The target is a VapC family toxin from a type II toxin-antitoxin system of Campylobacterales. The binding site is a largely helical surface with strand and loop residues alongside, and the binder is a three-helix minibinder of 67 residues. All structures and binding outcomes here are computed predictions, and none has been measured.

Target sequence: MNKYILDTDIVSYLWDKKSAHHHKVVEHLNYLNDDDIVGISVISIYELTYGMDSFKNEELKAIFKNALEFLQNDQDTNIFSLDANGATFFSQLKLQYKKATGITAKDAKKNDLDLVIASISMGQEAILISNDGIFKRLAELEPKFKYENWLN

Starting binder: MSEKDKKLYAFAKKAYKELLELFKDDPEVRKEIEKRFKEFEEAIKSGSPILILYELIAIFGIARENS

Computed backbone of the complex, before any changes:
């Protein structure tokens, strides 16, 4: 049994049948074992909530909001939270990334959201699914961080 | 059908009913909504958590695509 955390971009390809990436994500989901766990992080809830504010049609916005609330309240929908246990993973990843890239402290803050996502995944012993190149770099630096790109 | 499946089916039925009413004057969109709801029913019937998650995400797609 494996745990998978989909980042928000991967989730968006599932609903967007017009995306060239849609079929690749669906194929990977279809090959998972029946006892595998698939979910999203709480960070995706934040990102989806922000995206909802761009809706122009109030009735459609309400339907989206109700679906998002159902996901958060459904016992079988896995939404993985940020907690204090991830703080050690976040610190380790951030220090390793700064050392490897040589970036300044100011520039490192631009990666904090991605580092939080990776730290949630490590705390869950999950595999992060994303096409963002930072996660490939983080997995090279920290073997305990597991990462797959389903769009290759 | 489990109590969880009953809650999921009730939510989906309500959401798709609202979508069908919202698009009652657009036959092409209604046809797509009806197709997606049948797929949701099949996912619940299968008991597959992965297919159920996929179909919940599809509700977001309908809402966002037509917003």
């Amino acid at each position: 049994m494996n745990k998978y955390i989909l980042d928000t971009d991967i989730v968006s390809y599932l609903w967007d049948k017009k995306s060239a990436h849609h079929h690749k994500v669906v194929e990977h989901l279809n090959y998972l074992n029946d006892d595998d766990i698939v979910g999203i992080s709480v960070i995706s809830i934040y990102e989806l909530t922000y995206g909802m504010d761009s809706f122009k049609n109030e009735e459609l916005k309400a339907i989206f909001k109700n679906a998002l609330e159902f996901l958060q309240n459904d016992q079988d929908t896995n939404i993985f939270s940020l907690d204090a246990n991830g703080a050690t993973f976040f610190s380790q990843l951030k220090l390793q990334y700064k050392k490897a890239t040589g970036i300044t402290a100011k520039d490192a803050k631009k990666n904090d959201l991605d580092l939080v996502i990776a730290s949630i995944s490590m705390g869950q012993e999950a595999i992060l699914i994303s096409n963002d190149g930072i996660f490939k770099r983080l997995a090279e630096l920290e073997p305990k961080f597991k990462y797959e790109n389903w769009l290759n | 059908m489990s109590e969880k499946d009953k809650k999921l089916y009730a939510f989906a039925k309500k959401a798709y009913k609202e979508l069908l009413e919202l698009f009652k004057d657009d036959p092409e969109v209604r046809k797509e909504i009806e197709k997606r709801f049948k797929e949701f029913e099949e996912a619940i019937k299968s008991g597959s958590p992965i297919l159920i998650l996929y179909e919940l995400i599809a509700i977001f797609g309908i809402a966002r695509e037509n917003s």

Each design is made from, and compared with, the best one so far, called the template.

Binder Tyr54, in helix 3, rests against target Leu14, His22 and Val26. How does Y54H rate as a modification to binding?

Result: Harmful, most likely. The binder can no longer be placed reliably, perhaps because the smaller, more polar histidine covers this patch poorly. The starting binder remains the template.

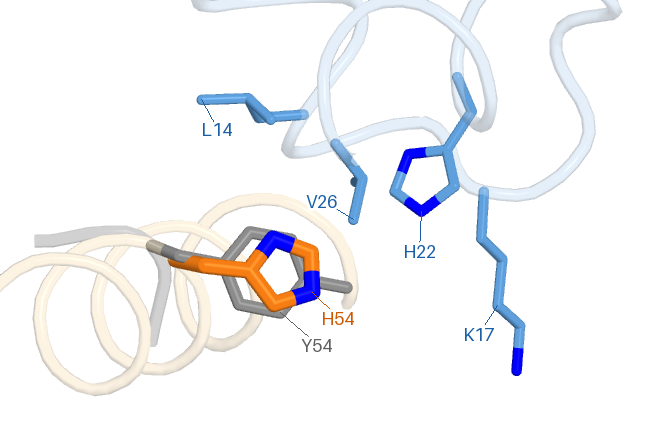
Y54H, with the old side chain in gray, the new one in orange, and target Leu14, Lys17, His22 and Val26 in blue. The close-ups each come from a single predicted structure, whose polar contacts are dashed; only those that persist from model to model count as bonds in the text.

Binder Phe11, in helix 1, lies against target Asn66, Ala67 and Phe70. Does F11H improve binding?

Result: Yes, a large predicted improvement, and this becomes the template. His11 keeps only the Phe70 contact, and the binder shifts. Binder Pro49, Ile50 and Leu53 gain contacts with target Val38, Leu14 and Ile40, respectively, while some others are lost. The new seating may matter more than the histidine's own packing.

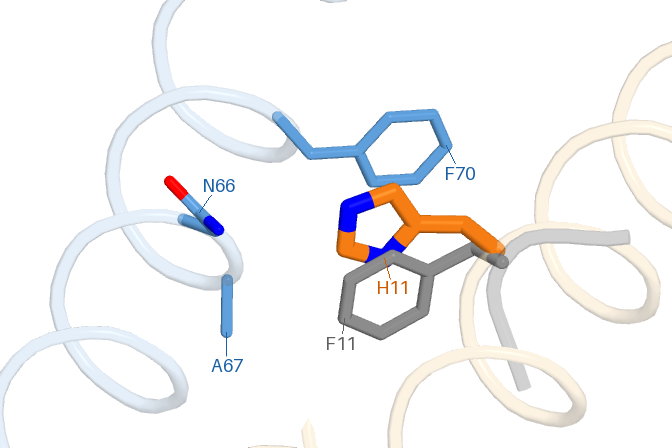
F11H beside target Asn66, Ala67 and Phe70.

Binder Arg64, in helix 3, only grazes target Trp15. Does R64E disrupt association with the target?

Result: No, predicted association is promoted, and the edit is carried forward. Glu64 hydrogen-bonds to target Trp15 and lies against Phe55. An acceptor for the tryptophan's ring NH plausibly outweighs the cost of approaching the negatively charged target Asp16.

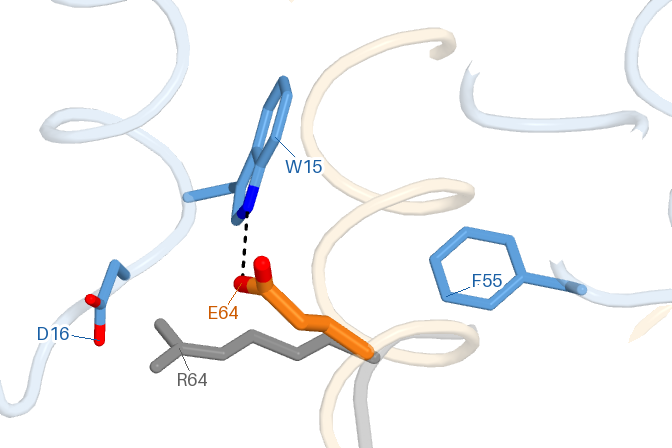
R64E with target Trp15, Asp16 and Phe55.

Binder Ile50, in the loop before helix 3, touches target Leu14, Leu29 and Val38, and the binder's terminal Ser67 meets target Phe55. Does a design with I50T and S67N outperform the template?

Result: No, it is predicted to underperform and is set aside. Asn67 still meets Phe55, but Thr50 loses Leu14. A smaller, more polar residue may suit this hydrophobic patch less well, though neither edit is tested alone.

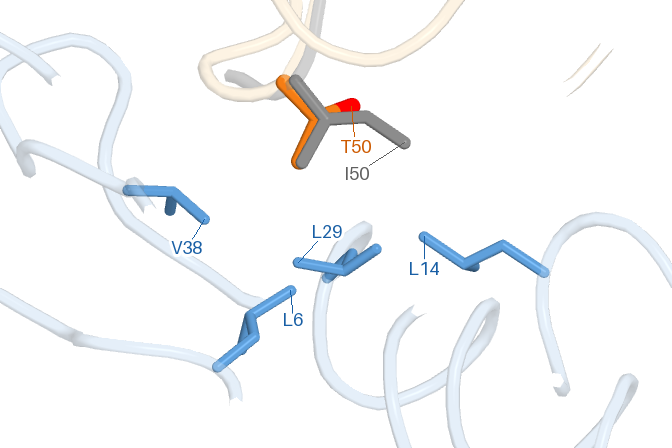
I50T among target Leu6, Leu14, Leu29 and Val38.

In binder helix 1, Ala15 brushes target Ile63, and Leu22 sits against target Glu59 and Leu60. How do A15I and L22H rate together?

Result: Very harmful, most likely, and both are dropped. No dependable bound arrangement emerges. Crowding at position 15 or added polarity at position 22 could be responsible.

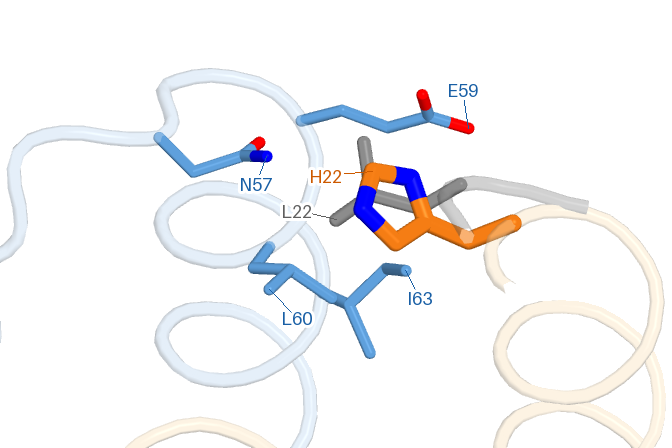
L22H near target Asn57, Glu59, Leu60 and Ile63.

Binder Ile57, in helix 3, presses against target Leu14 and Trp15. Does I57A improve binding?

Result: No, a large predicted regression, so Ile57 stays. The binder's placement becomes uncertain. Alanine is probably too short to cover these hydrophobic side chains.

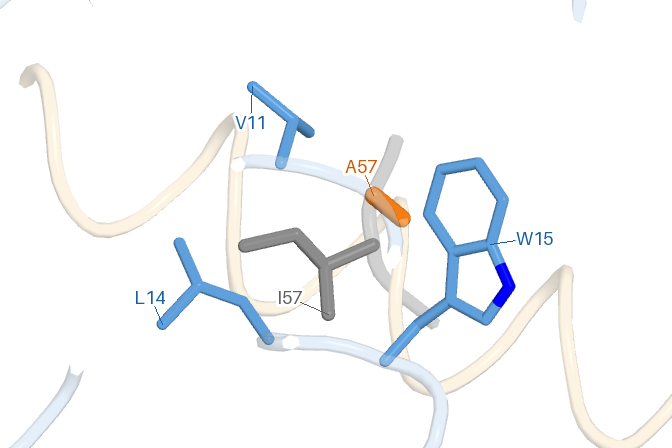
I57A laid onto the template's pose, with target Val11, Leu14 and Trp15.

Binder Gly61, in helix 3, makes glancing contact with target Trp15. Does G61Y disrupt association?

Result: Yes, predicted association is severely disrupted, and glycine is retained. The modelled complex is unreliable. Having no side chain here may let the helix approach Trp15 closely, whereas a tyrosine ring would get in the way.

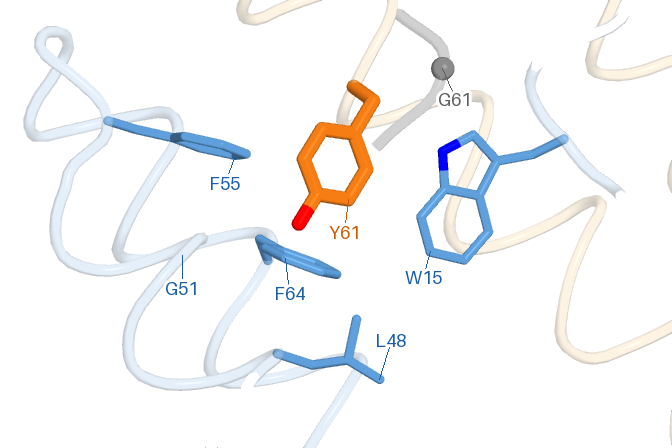
G61Y with target Trp15, Leu48, Gly51, Phe55 and Phe64.

Binder Lys35, in helix 2, lies near another positive charge, target Lys17. Does the K35Q design outperform the template?

Result: No, they are predicted to perform alike, and the template stands. Gln35 has no consistent contact with the target. Removing the like charge brings no evident gain, suggesting that these flexible lysines pay little for being neighbours.

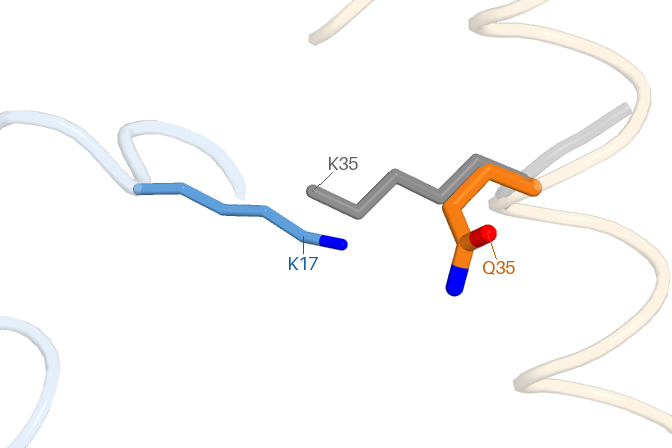
K35Q and target Lys17.

Binder Arg36, in helix 2, is also near target Lys17, and it hydrogen-bonds to the backbone of target Trp15. How does R36N rate as a modification?

Result: Very harmful, most likely, so Arg36 stays. Asn36 bonds to Lys17 in place of the Trp15 backbone, and binder Lys4 loses its hydrogen bond and salt bridge to target Asp76. Arginine's long reach may help hold the whole binder in position.

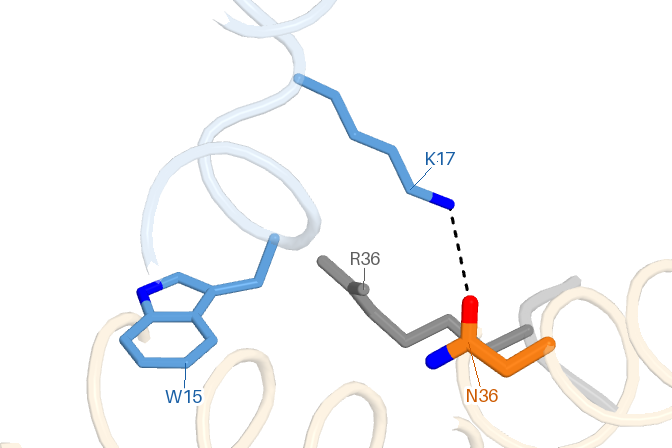
R36N beside target Trp15 and Lys17.

Binder Leu19, in helix 1, leans on target Ile63. Is L19Q an improvement in binding?

Result: No, a large regression is predicted, and the edit is discarded. No trustworthy pose is found. Glutamine is similar in size to leucine, so the likely trouble is a polar amide against a nonpolar surface.

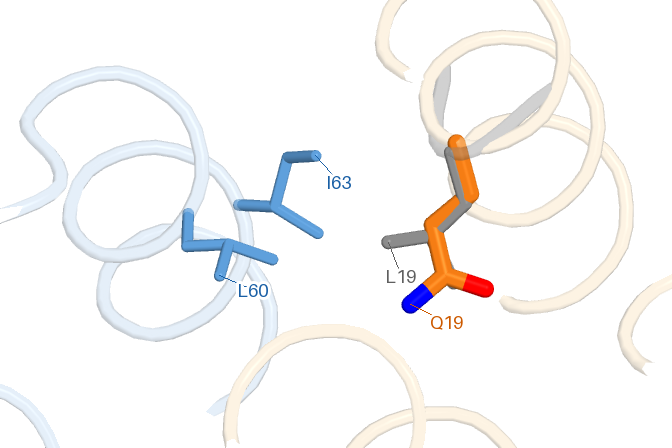
L19Q laid onto the template's pose, with target Leu60 and Ile63.

Binder Leu22 contacts target Glu59 and Leu60. Does L22R disrupt association?

Result: Yes, modelled association is badly disrupted, and the template is unchanged. Although arginine could in principle pair with Glu59, the binder has no clear placement. This position seems to prefer a compact, nonpolar side chain.

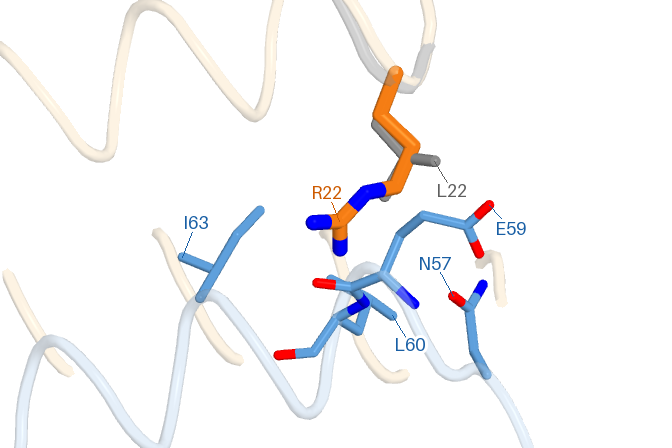
L22R laid onto the template's pose, near target Asn57, Glu59, Leu60 and Ile63.

Binder Leu56, in helix 3, nestles against target Phe64, Leu68 and Leu71. Binder Glu64 bonds to target Trp15, touches Phe55 and lies near Asp16. Does a design with L56I and E64L outperform the template?

Result: No, it is predicted to underperform by a wide margin, and neither edit is kept. Its pose is uncertain. Leucine cannot make the glutamate's hydrogen bond, and isoleucine's different branching may fit poorly, but their effects cannot be separated.

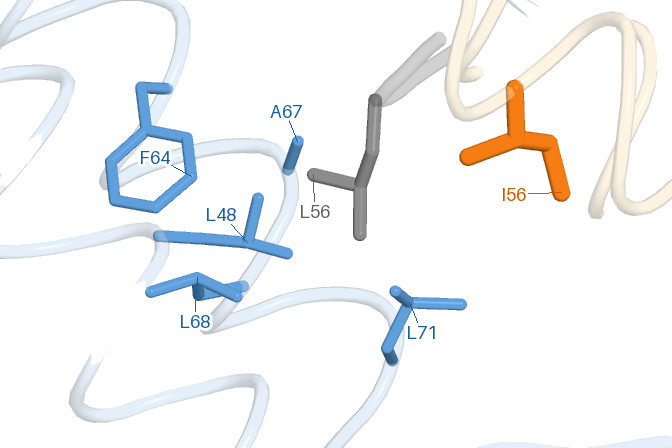
L56I laid onto the template's pose, among target Leu48, Phe64, Ala67, Leu68 and Leu71.

Binder Leu8, in helix 1, touches target Phe70, while binder Ile57 covers target Leu14 and Trp15. How do L8I and I57M rate together?

Result: Very harmful, most likely, and the template stands. Ile8 keeps Phe70, while Met57 keeps Trp15 but trades Leu14 for target Leu71. The binder shifts, returning its Tyr54 to the patch it first touched but losing the Arg36 hydrogen bond and some packing by Pro49 and Ile50. Either edit may have disturbed the seating, even though both remain hydrophobic.

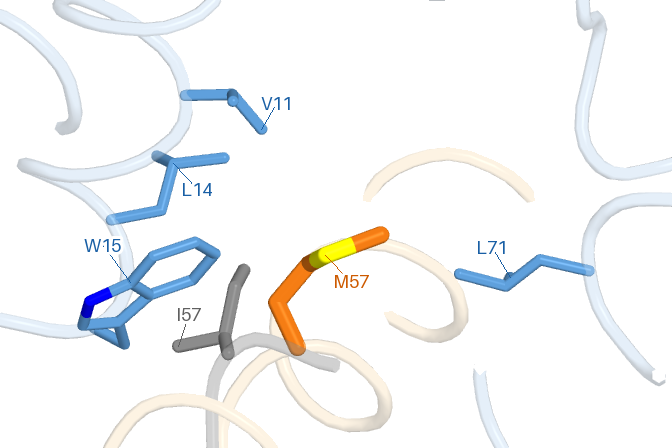
I57M with target Val11, Leu14, Trp15 and Leu71.

Binder His11 rests on target Phe70. Does H11F improve binding?

Result: No, a large predicted regression, so His11 stays. Restoring phenylalanine leaves the pose in doubt. This agrees with the earlier preference for histidine, though the contacts do not explain it.

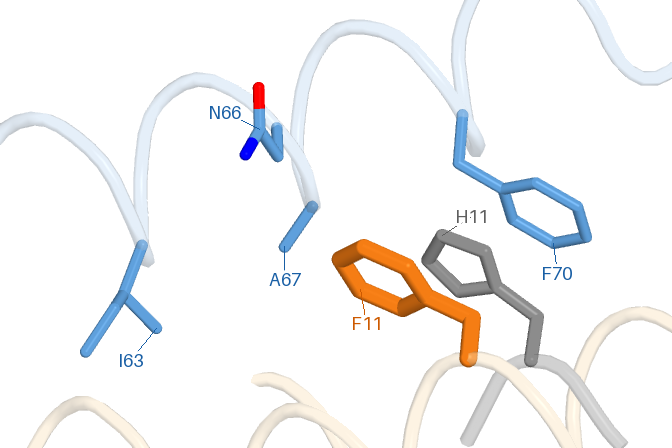
H11F beside target Ile63, Asn66, Ala67 and Phe70.

Binder Lys7, in helix 1, just reaches target Phe70. Does K7F disrupt association?

Result: Yes, severe disruption is predicted, and lysine is kept. No reliable complex emerges, and so light an original contact offers little explanation. A nearby aromatic ring does not guarantee useful stacking.

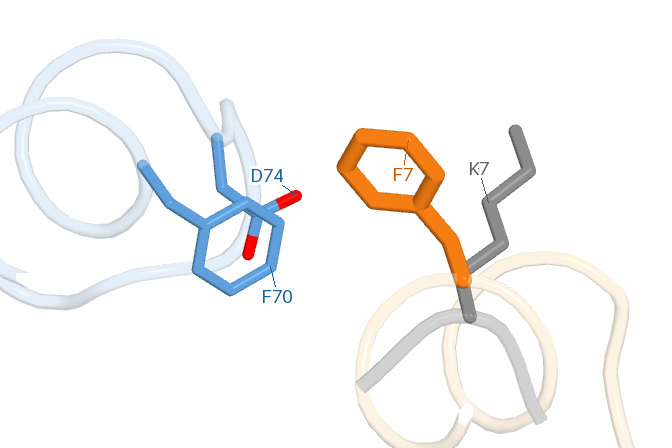
K7F near target Phe70 and Asp74.

Binder Arg36 donates a hydrogen bond to the backbone of target Trp15, close to target Lys17. Does the R36E design outperform the template?

Result: No, its predicted binding falls far short, and it is dropped. The binder cannot be positioned with confidence. Glutamate complements the charge of Lys17 but cannot donate the backbone bond. Together with R36N, this suggests that the bond matters more than the charge match.

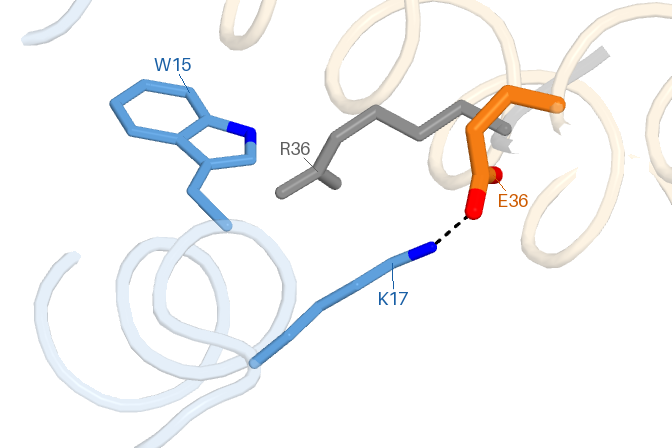
R36E beside target Trp15 and Lys17.

Binder Ile59, in helix 3, lies against target Ile63 and Phe64. How does I59V rate as a modification?

Result: Very harmful, most likely, so Ile59 stays. Val59 makes no lasting target contact, binder Lys4 loses its bonds to target Asp76, and binder Ile52 leaves target Asn78. Valine, just one carbon smaller, apparently fails to span the gap.

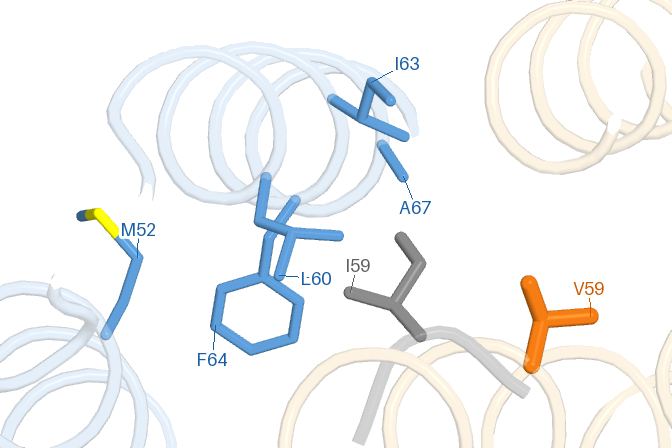
I59V among target Met52, Leu60, Ile63, Phe64 and Ala67.

Binder Leu22 meets target Glu59 and Leu60, while binder Ser46, in helix 2, has no regular target contact. Do L22V and S46K together improve binding?

Result: Yes, a predicted improvement, and both are kept. Val22 touches Glu59 but not Leu60, and Lys46 makes no consistent target contact. Position 22 remains nonpolar, but the contacts do not explain the gain, and neither edit can be credited alone.

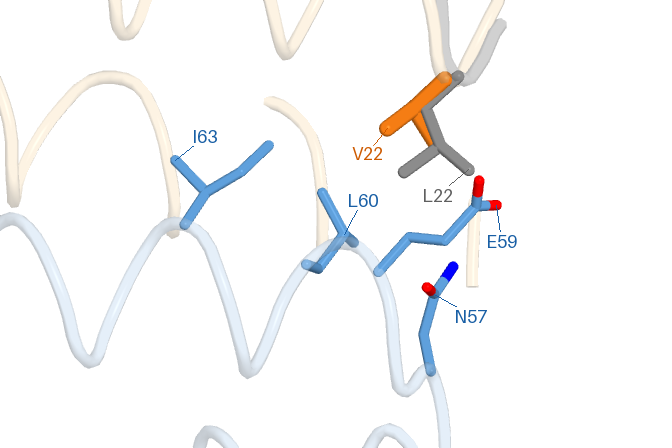
L22V near target Asn57, Glu59, Leu60 and Ile63.

The best design overall carries F11H, L22V, S46K and R64E. It is predicted to bind far better than the starting binder, with a confidently modelled interface.

Final binder: MSEKDKKLYAHAKKAYKELLEVFKDDPEVRKEIEKRFKEFEEAIKKGSPILILYELIAIFGIAEENS

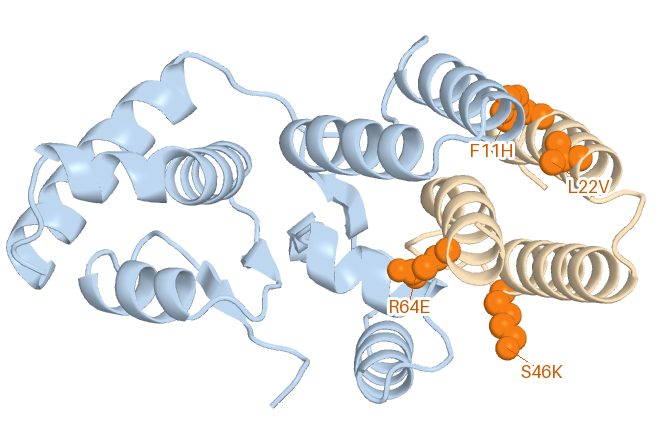
The final complex, with the target in pale blue, the binder in pale orange and the side chains that differ from the start as orange spheres.

What does this target want from a binder?

The predictions favor closely fitted hydrophobic side chains along binder helix 3 and the loop before it: Ile50 on target Leu14, Leu29 and Val38, Leu56 on target Phe64 and Leu71, Ile57 on target Leu14 and Trp15, and Ile59 on target Ile63. Binder Phe60, never edited, sits in a pocket that includes target Trp15, Leu48, Met52 and Phe55, with glycine preferred to tyrosine next door at binder position 61. Along helix 1, they favor His11 against target Phe70, and nonpolar residues at 19 and 22.

They also favor well-placed hydrogen bonds to target Trp15 from binder Arg36 and Glu64, even with like charges nearby. They disfavor shortening the isoleucines at binder positions 57 and 59, adding bulk at 61, putting polar or charged groups at 19 or 22, placing phenylalanine at 7 or 11, and giving up the Arg36 bond for a better charge match.